Engineer: The target is a DUF695 domain-containing protein from Planctomycetaceae.

Target sequence: MTEQPHEPEQEWLTATAMEDEYSVLFRLLPEIPQDISTADFPARVEIIWSYTSPNATGMPGPEDQQQMNQFEEQLVEIWLKTGLGHLTMLITGNQICEWQWYLRDAELALQVLNEALADAAPLPIEFHTEADPDWYAYSNFMEQVTA

Starting minibinder: GYEFELIERLAPGKDPVYVLFEGDVIIYSLDEKAQLDIMIVEEDDPKYDYYLKKYEEFRKAQQ

Folding the sequences together gives this model.
């Protein structure tokens, strides 16, 4: 294998669905990276960002998108580029944006994030963690997408 | 579970995905840093007919 998974042209899979009366957009890691063991990233973390949509579609406005994009870029710097985790899913719609990451150690990764945010204004985020060393939540969801 | 309406490949700097929601056109794309860009074009927008046509072309290309 000569692939370089850190190249800037990462391809994603996108999907749409209706949730209640709103369209929801998904950005999905297409497959588990070939050079990792899922057991090394056993902590699934959901990060839920709440926004108020300025439009009837339920999608975030430009200013919220900018803040969410800056936040994701920060997560990439402290988790992906450091080898602490992998982003598998971004879900956007109906007043909520959710990132799903798989991390080596949820406590350490969240401590690193809290330190990175120490001098920043509070963000409208909540965290939920669970053990998922086989990445079943990701794999089962991707089976739904392709079913 | 979800019933997915659209499944498409998306890459930084590549063509957007178009979704129609109650008449509004949602344009979904990734920039060169893989950052999300969602633009909504409402029916009263001066460029609405242009983006509606883009949506229609996108849907035809998927058939």
């Amino acid at each position: 294998m000569t692939e370089q998974p850190h190249e800037p042209e990462q391809e994603w899979l996108t999907a749409t669905a209706m949730e209640d009366e709103y369209s929801v957009l998904f950005r999905l890691l297409p497959e588990i990276p070939q050079d990792i063991s899922t057991a090394d990233f056993p902590a699934r973390v959901e990060i839920i960002w709440s926004y108020t949509s300025p439009n009837a579609t339920g999608m975030p406005g430009p200013e919220d998108q900018q803040q969410m994009n800056q936040f994701e870029e920060q997560l990439v710097e402290i988790w992906l580029k450091t080898g602490l985790g992998h982003l598998t899913m971004l879900i956007t719609g109906n007043q909520i944006c959710e990132w799903q990451w798989y991390l080596r150690d949820a406590e350490l990764a969240l401590q690193v994030l809290n330190e990175a945010l120490a001098d920043a204004a509070p963000l409208p985020i909540e965290f939920h963690t669970e053990a998922d060393p086989d990445w079943y939540a990701y794999s089962n969801f991707m089976e739904q997408v392709t079913a | 579970g979800y019933e997915f309406e659209l499944i498409e490949r998306l890459a930084p700097g590549k063509d957007p995905v178009y979704v129609l929601f109650e008449g509004d056109v949602i344009i979904y794309s990734l920039d060169e840093k893989a950052q999300l860009d969602i633009m909504i074009v409402e029916e009263d927008d001066p460029k609405y007919d242009y983006y509606l046509k883009k949506y229609e072309e996108f849907r035809k290309a998927q058939q």

Analyst: Every structure and binding effect here is a computer prediction, not a measurement.

Engineer: The first mutant has binder substitutions R9K and Y28R. What happens?

Analyst: R9 rests on target E11 and L13, and Y28 on target T14 and L25. The predicted effect is strongly negative. K9 forms a salt bridge with E11, while R28 hydrogen-bonds to the target's F26 backbone but leaves T14. A charge may be a poor replacement for a ring beside nonpolar L25.

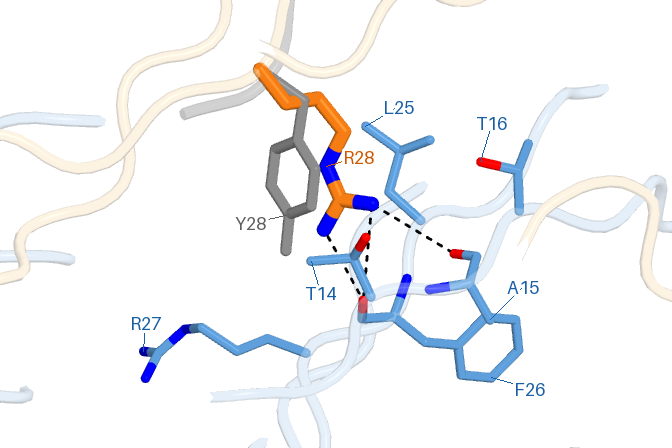
Y28R near target T14, L25 and F26, with the old side chain gray, the new one orange and target residues blue. Dashes in these pictures mark polar contacts in a single prediction; the description keeps to bonds found in a majority of the models.

Engineer: What about P12T with I40H?

Analyst: P12 skims target residues 8–10, and I40 lies against target T57 and M59. The pair is predicted to be very damaging. H40 hydrogen-bonds to T57 but loses M59, which probably prefers a nonpolar neighbor.

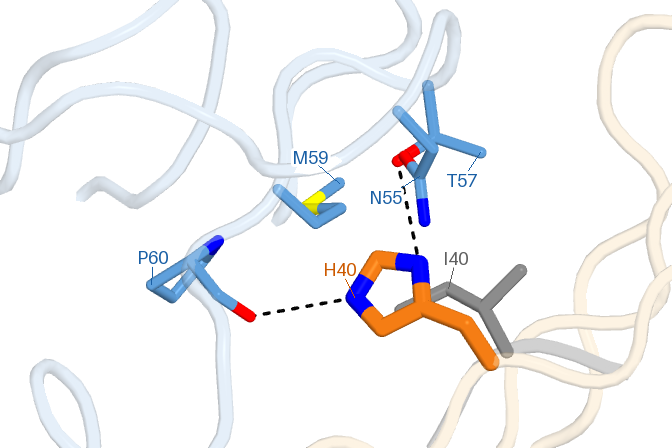
I40H beside target T57 and M59.

Engineer: And F4S with P12L?

Analyst: P12 is peripheral, while F4 nestles among target A15, A17, F26, F141, Q144 and V145. A large negative effect is predicted. The binder sits differently, with S4 making no lasting contact and L12 reaching V145. Serine is probably too small and polar for this hydrophobic patch.

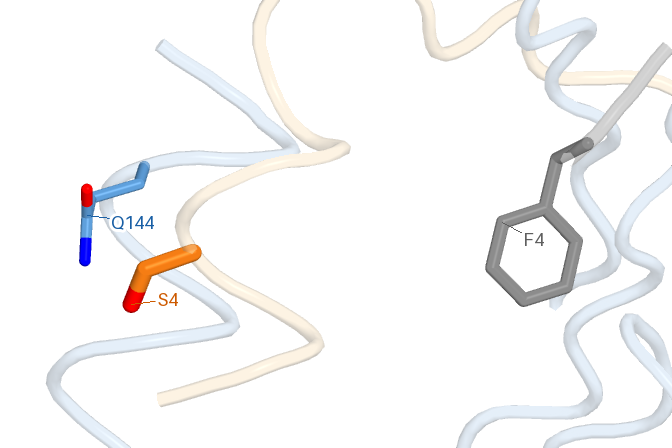
F4S near target Q144, with the old binder laid onto the new pose.

Engineer: How do A11H and I40G fare?

Analyst: A11 grazes target Q10 and E11, and I40 covers target T57 and M59. This is predicted to be severely damaging. The binder cannot be placed reliably, so blaming the lost side chain at 40 is only a guess.

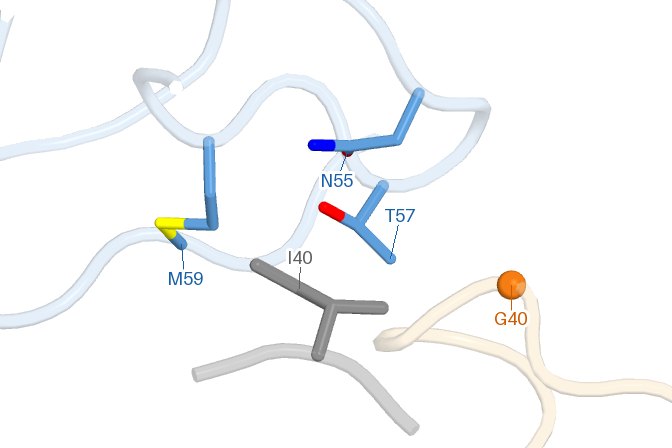
I40G near target N55, T57 and M59, with the mutant laid onto the earlier pose.

Engineer: Suppose L10N accompanies I40Q.

Analyst: L10 pairs with the target's W12 backbone and leans on its T14, while I40 meets target T57 and M59. The predicted effect is negative. N10 keeps the pairing and hydrogen-bonds to T14; Q40 bonds to target N55 but leaves M59. The polar bonds apparently fail to repay the lost nonpolar contact.

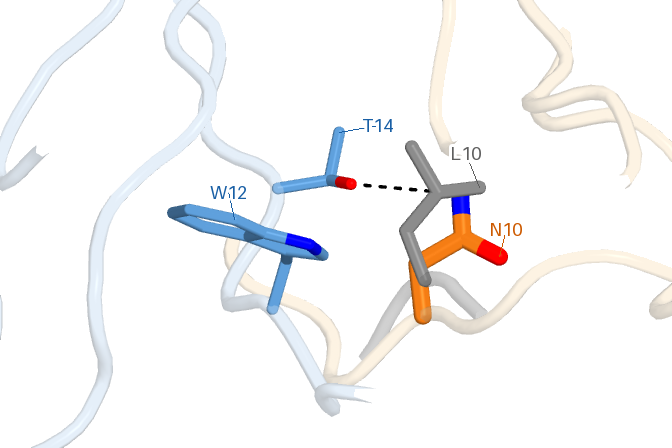
L10N beside target W12 and T14.

Engineer: What comes of Y28I and I38Q?

Analyst: Both original residues touch target L25, with Y28 also meeting the target's T14, and I38 its M59, P60 and Q65. The mutant is predicted to be highly damaging. No dependable arrangement emerges, perhaps because both substitutions disturb the hydrophobic cover over L25.

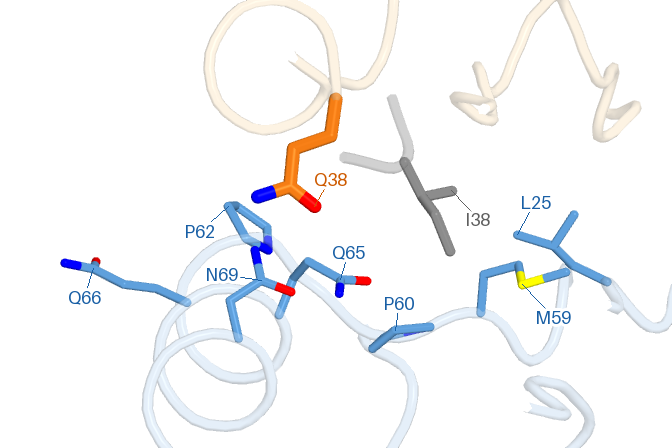
I38Q among target L25, M59, P60 and Q65.

Engineer: How about E8L, F21L and A34G?

Analyst: E8 pairs with the target's T14 backbone, F21 spans target M18, E21, Y22, S23 and T57, and A34 brushes target W12, R27 and E72. The predicted effect is positive, making this the current lead. L8 keeps the pairing, L21 loses E21 and Y22, and G34 stays marginal. Binder A11 settles against target E11, but the contacts don't clearly explain the gain.

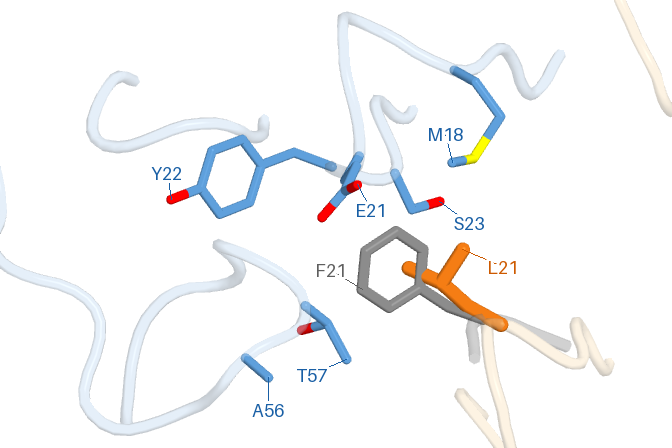
F21L near target M18, E21, Y22, S23 and T57.

Engineer: From there, what do L21F and I40V do?

Analyst: L21 touches target M18, S23 and T57; I40 now touches target N55 and T57. The pair is predicted to be advantageous and is carried forward. F21 regains target Y22, and V40 meets target N55 and M59. The broader ring, the compact valine or both may fit better.

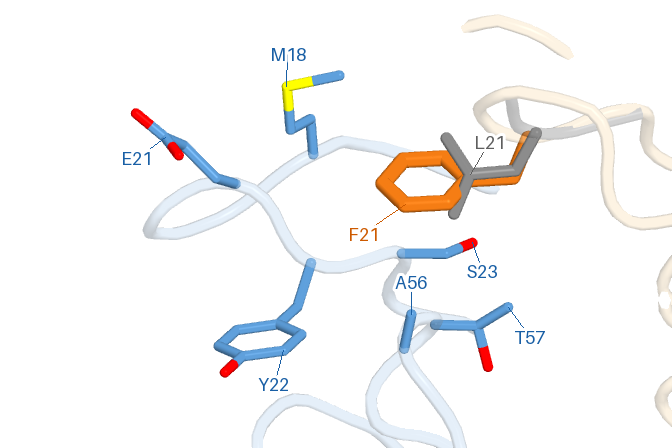
L21F near target M18, Y22, S23 and T57.

Engineer: And F4I with Y28F?

Analyst: F4 occupies the patch around target F26 and F141, and Y28 lies on target T16 and L25. Against the current lead, the predicted effect is negative. I4 reaches only target V145, while F28 touches target L25 and M59. Hydrophobicity alone seems insufficient at position 4, though the missing hydroxyl at 28 may also matter.

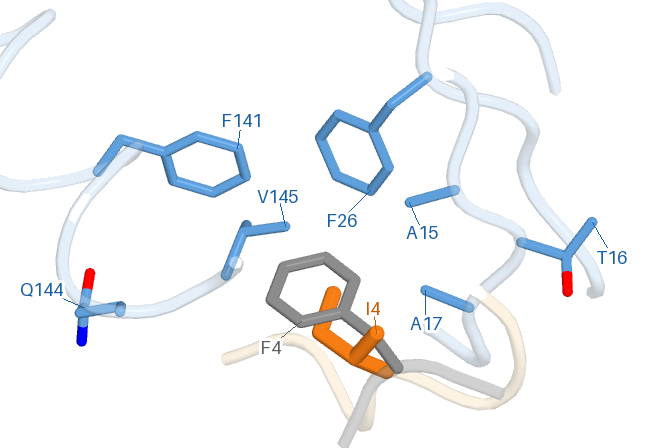
F4I facing target F26, F141 and V145.

Engineer: What if R9K comes with V19D?

Analyst: R9 forms a salt bridge with target E11 and touches target P30; V19 just reaches target T16. This is predicted to be very damaging. K9 loses the bridge, and D19 hydrogen-bonds to target S23. Lysine makes that bridge in the first mutant, so the cost may lie partly in putting aspartate's charge at the interface.

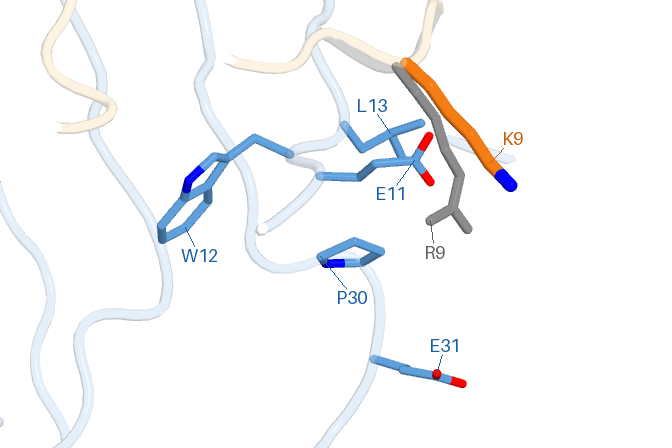
R9K near target E11, L13 and P30.

Engineer: Take F4K, E5Q and I7Y together.

Analyst: F4 fills its hydrophobic patch, E5 pairs with the target's T16 backbone, and I7 contacts target L13 and V145. The predicted effect is sharply negative. K4 only bonds to the V145 backbone, Q5 keeps its pairing, and Y7 shifts to target T14. Binder Y2 also loses target E19 and F26, suggesting that the whole nonpolar cluster loosens.

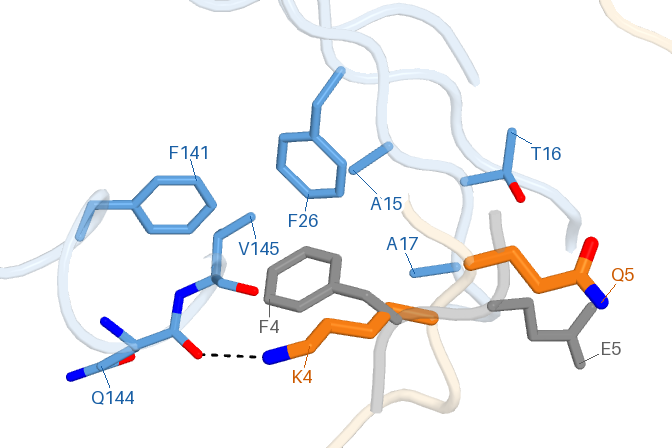
F4K and E5Q near target T16, F26, F141 and V145.

Engineer: What about I7H and K33Y?

Analyst: I7 sits against target L13 and V145, while K33 grazes target E9. They are predicted to be severely damaging. H7 turns to target residues 14–16, Y33 finds no stable partner, and binder Y2 and F4 shed contacts. As with tyrosine, a ring at 7 seems unable to take isoleucine's place.

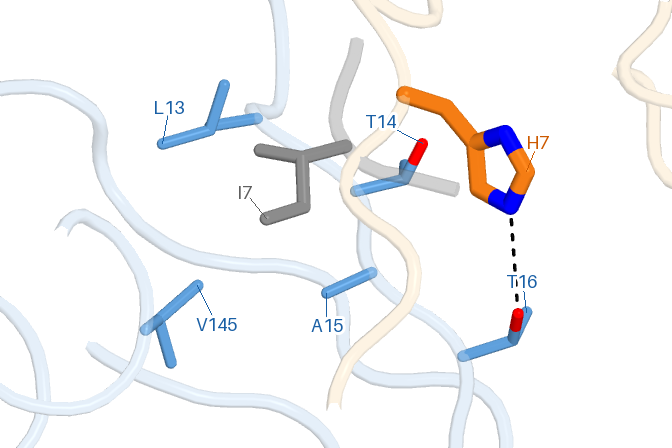
I7H near target L13, T14, T16 and V145.

Engineer: How does E5I with L8E compare?

Analyst: E5 and L8 make backbone bonds to target T16 and T14, respectively. A positive effect is predicted, and this becomes the current lead. Both pairings persist, and I5 adds contact with target T16 and A17. Isoleucine suits strands and may help through that packing, although restoring E8 could contribute.

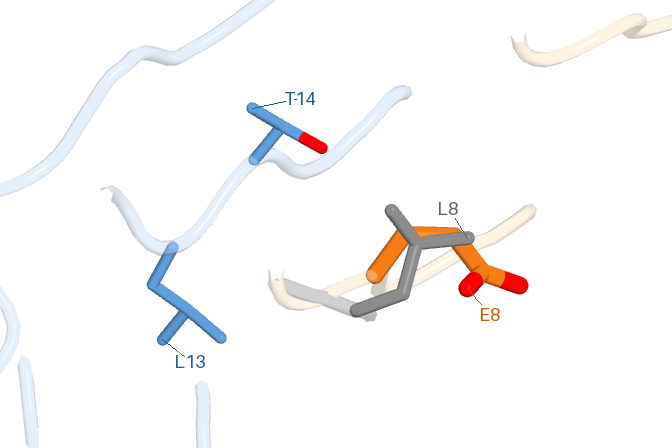
L8E beside target L13 and T14.

Engineer: And R9Y with D24W?

Analyst: R9 has its salt bridge to target E11, and D24 touches target T57. The mutant is predicted to be damaging. Y9 adds target L13 but cannot form the bridge. W24 spreads over target N55 and A56, which binder E42 loses. The rings may displace more useful polar interactions.

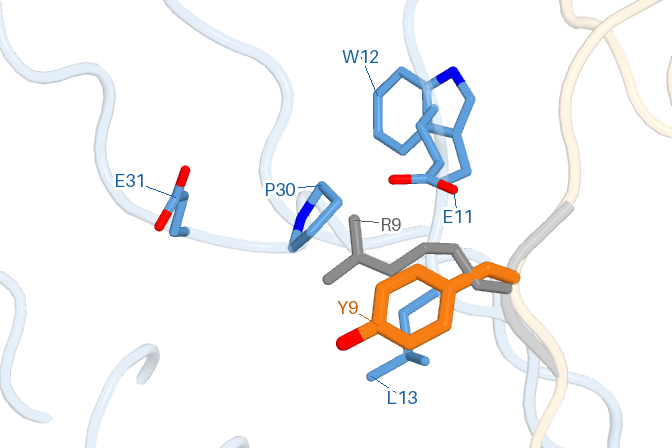
R9Y near target E11, L13 and P30.

Engineer: What follows from Y28S and E42L?

Analyst: Y28 hydrogen-bonds to target T14 and covers target L25; E42 touches the target's N55 and bonds to its A56 backbone. The predicted effect is strongly negative. S28 hardly reaches L25, L42 keeps only N55, and binder L36 loses its bond to target N69. Removing the ring plausibly leaves a gap.

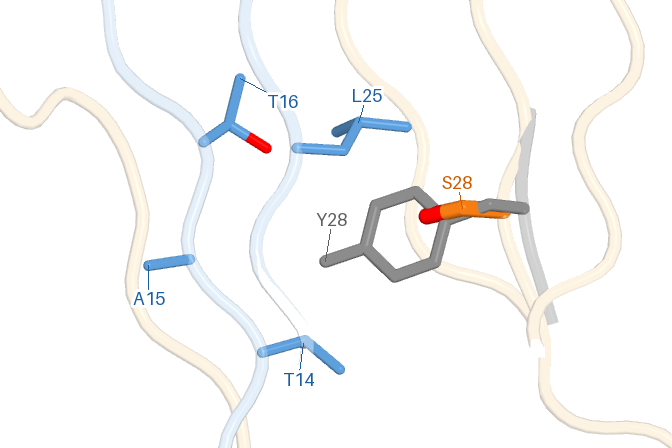
Y28S beside target T14 and L25.

Engineer: Consider I5W, L36Y and D37T.

Analyst: I5 pairs with target T16, L36 lies among target L25, R27 and L90, and D37 skims target Q65. The combination is predicted to be highly damaging. W5 loses the backbone pairing, Y36 trades L25 and L90 for target W12, and T37 changes little. The larger rings probably fit poorly.

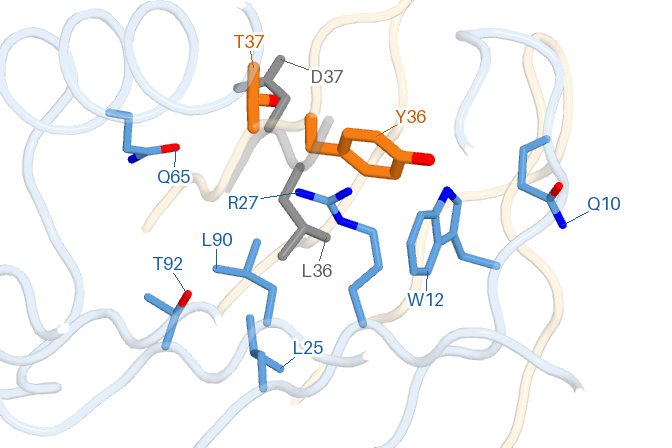
L36Y and D37T near target W12, L25, R27, Q65 and L90.

Engineer: What do E3Y and E22S do?

Analyst: E3 pairs with the target's M18 backbone, and E22 brushes target M18 and E21. They are predicted to be tolerated, with essentially no change, so the current lead stays. Y3 keeps the pairing and S22 has no persistent contact, suggesting that neither side chain matters much.

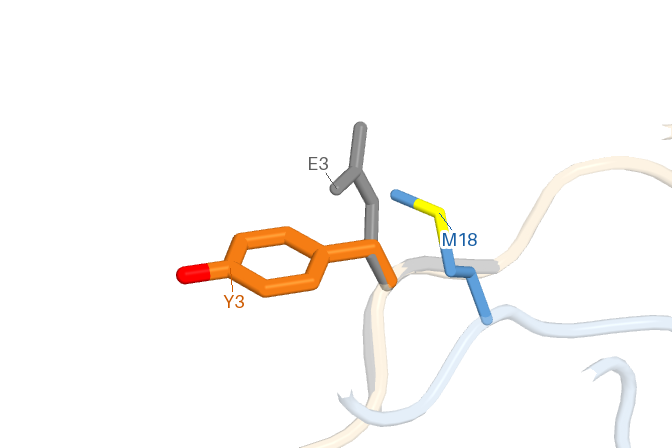
E3Y beside target M18.

Engineer: Which design is best overall?

Analyst: The one carrying E5I, A34G and I40V, with E8 and F21 restored. Its predicted advantage over the start is large, and its modelled interface is confident.

Final sequence: GYEFILIERLAPGKDPVYVLFEGDVIIYSLDEKGQLDIMVVEEDDPKYDYYLKKYEEFRKAQQ

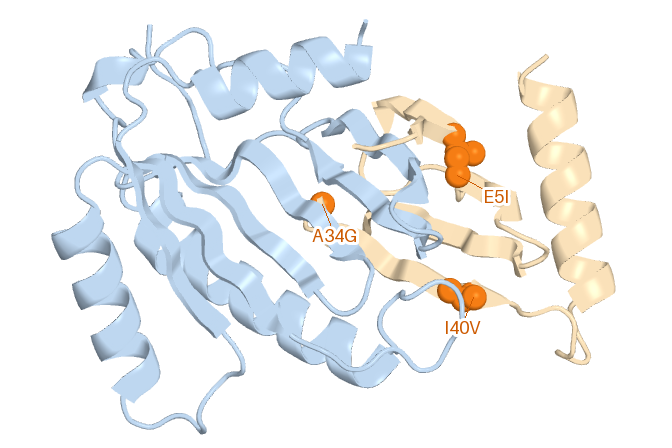
The final complex, with the target pale blue, the binder pale orange and side chains that differ from the start as orange spheres.

Engineer: What does this target want from a binder?

Analyst: Substitutions come in groups here, so individual roles are inferred. The predictions favor a first binder strand paired with the backbone of target W12, T14, T16 and M18. Aromatic Y2 and F4 cover the patch around target F26 and F141, branched I5 and I7 add nonpolar contact, and R9 offers a positive charge to target E11.

Further along the binder, they favor Y28 and aliphatic L36 and I38 around target L25, a hydrophobic residue at 21, and a compact nonpolar one at 40 near target M59. Glycine is accepted at 34, and positions 3 and 22 look permissive. They disfavor losing the ring at 4 or 28, polar residues at 38 or 40, and bulky rings at 5, 7 or 36. A new hydrogen bond is not expected to make up for lost hydrophobic packing.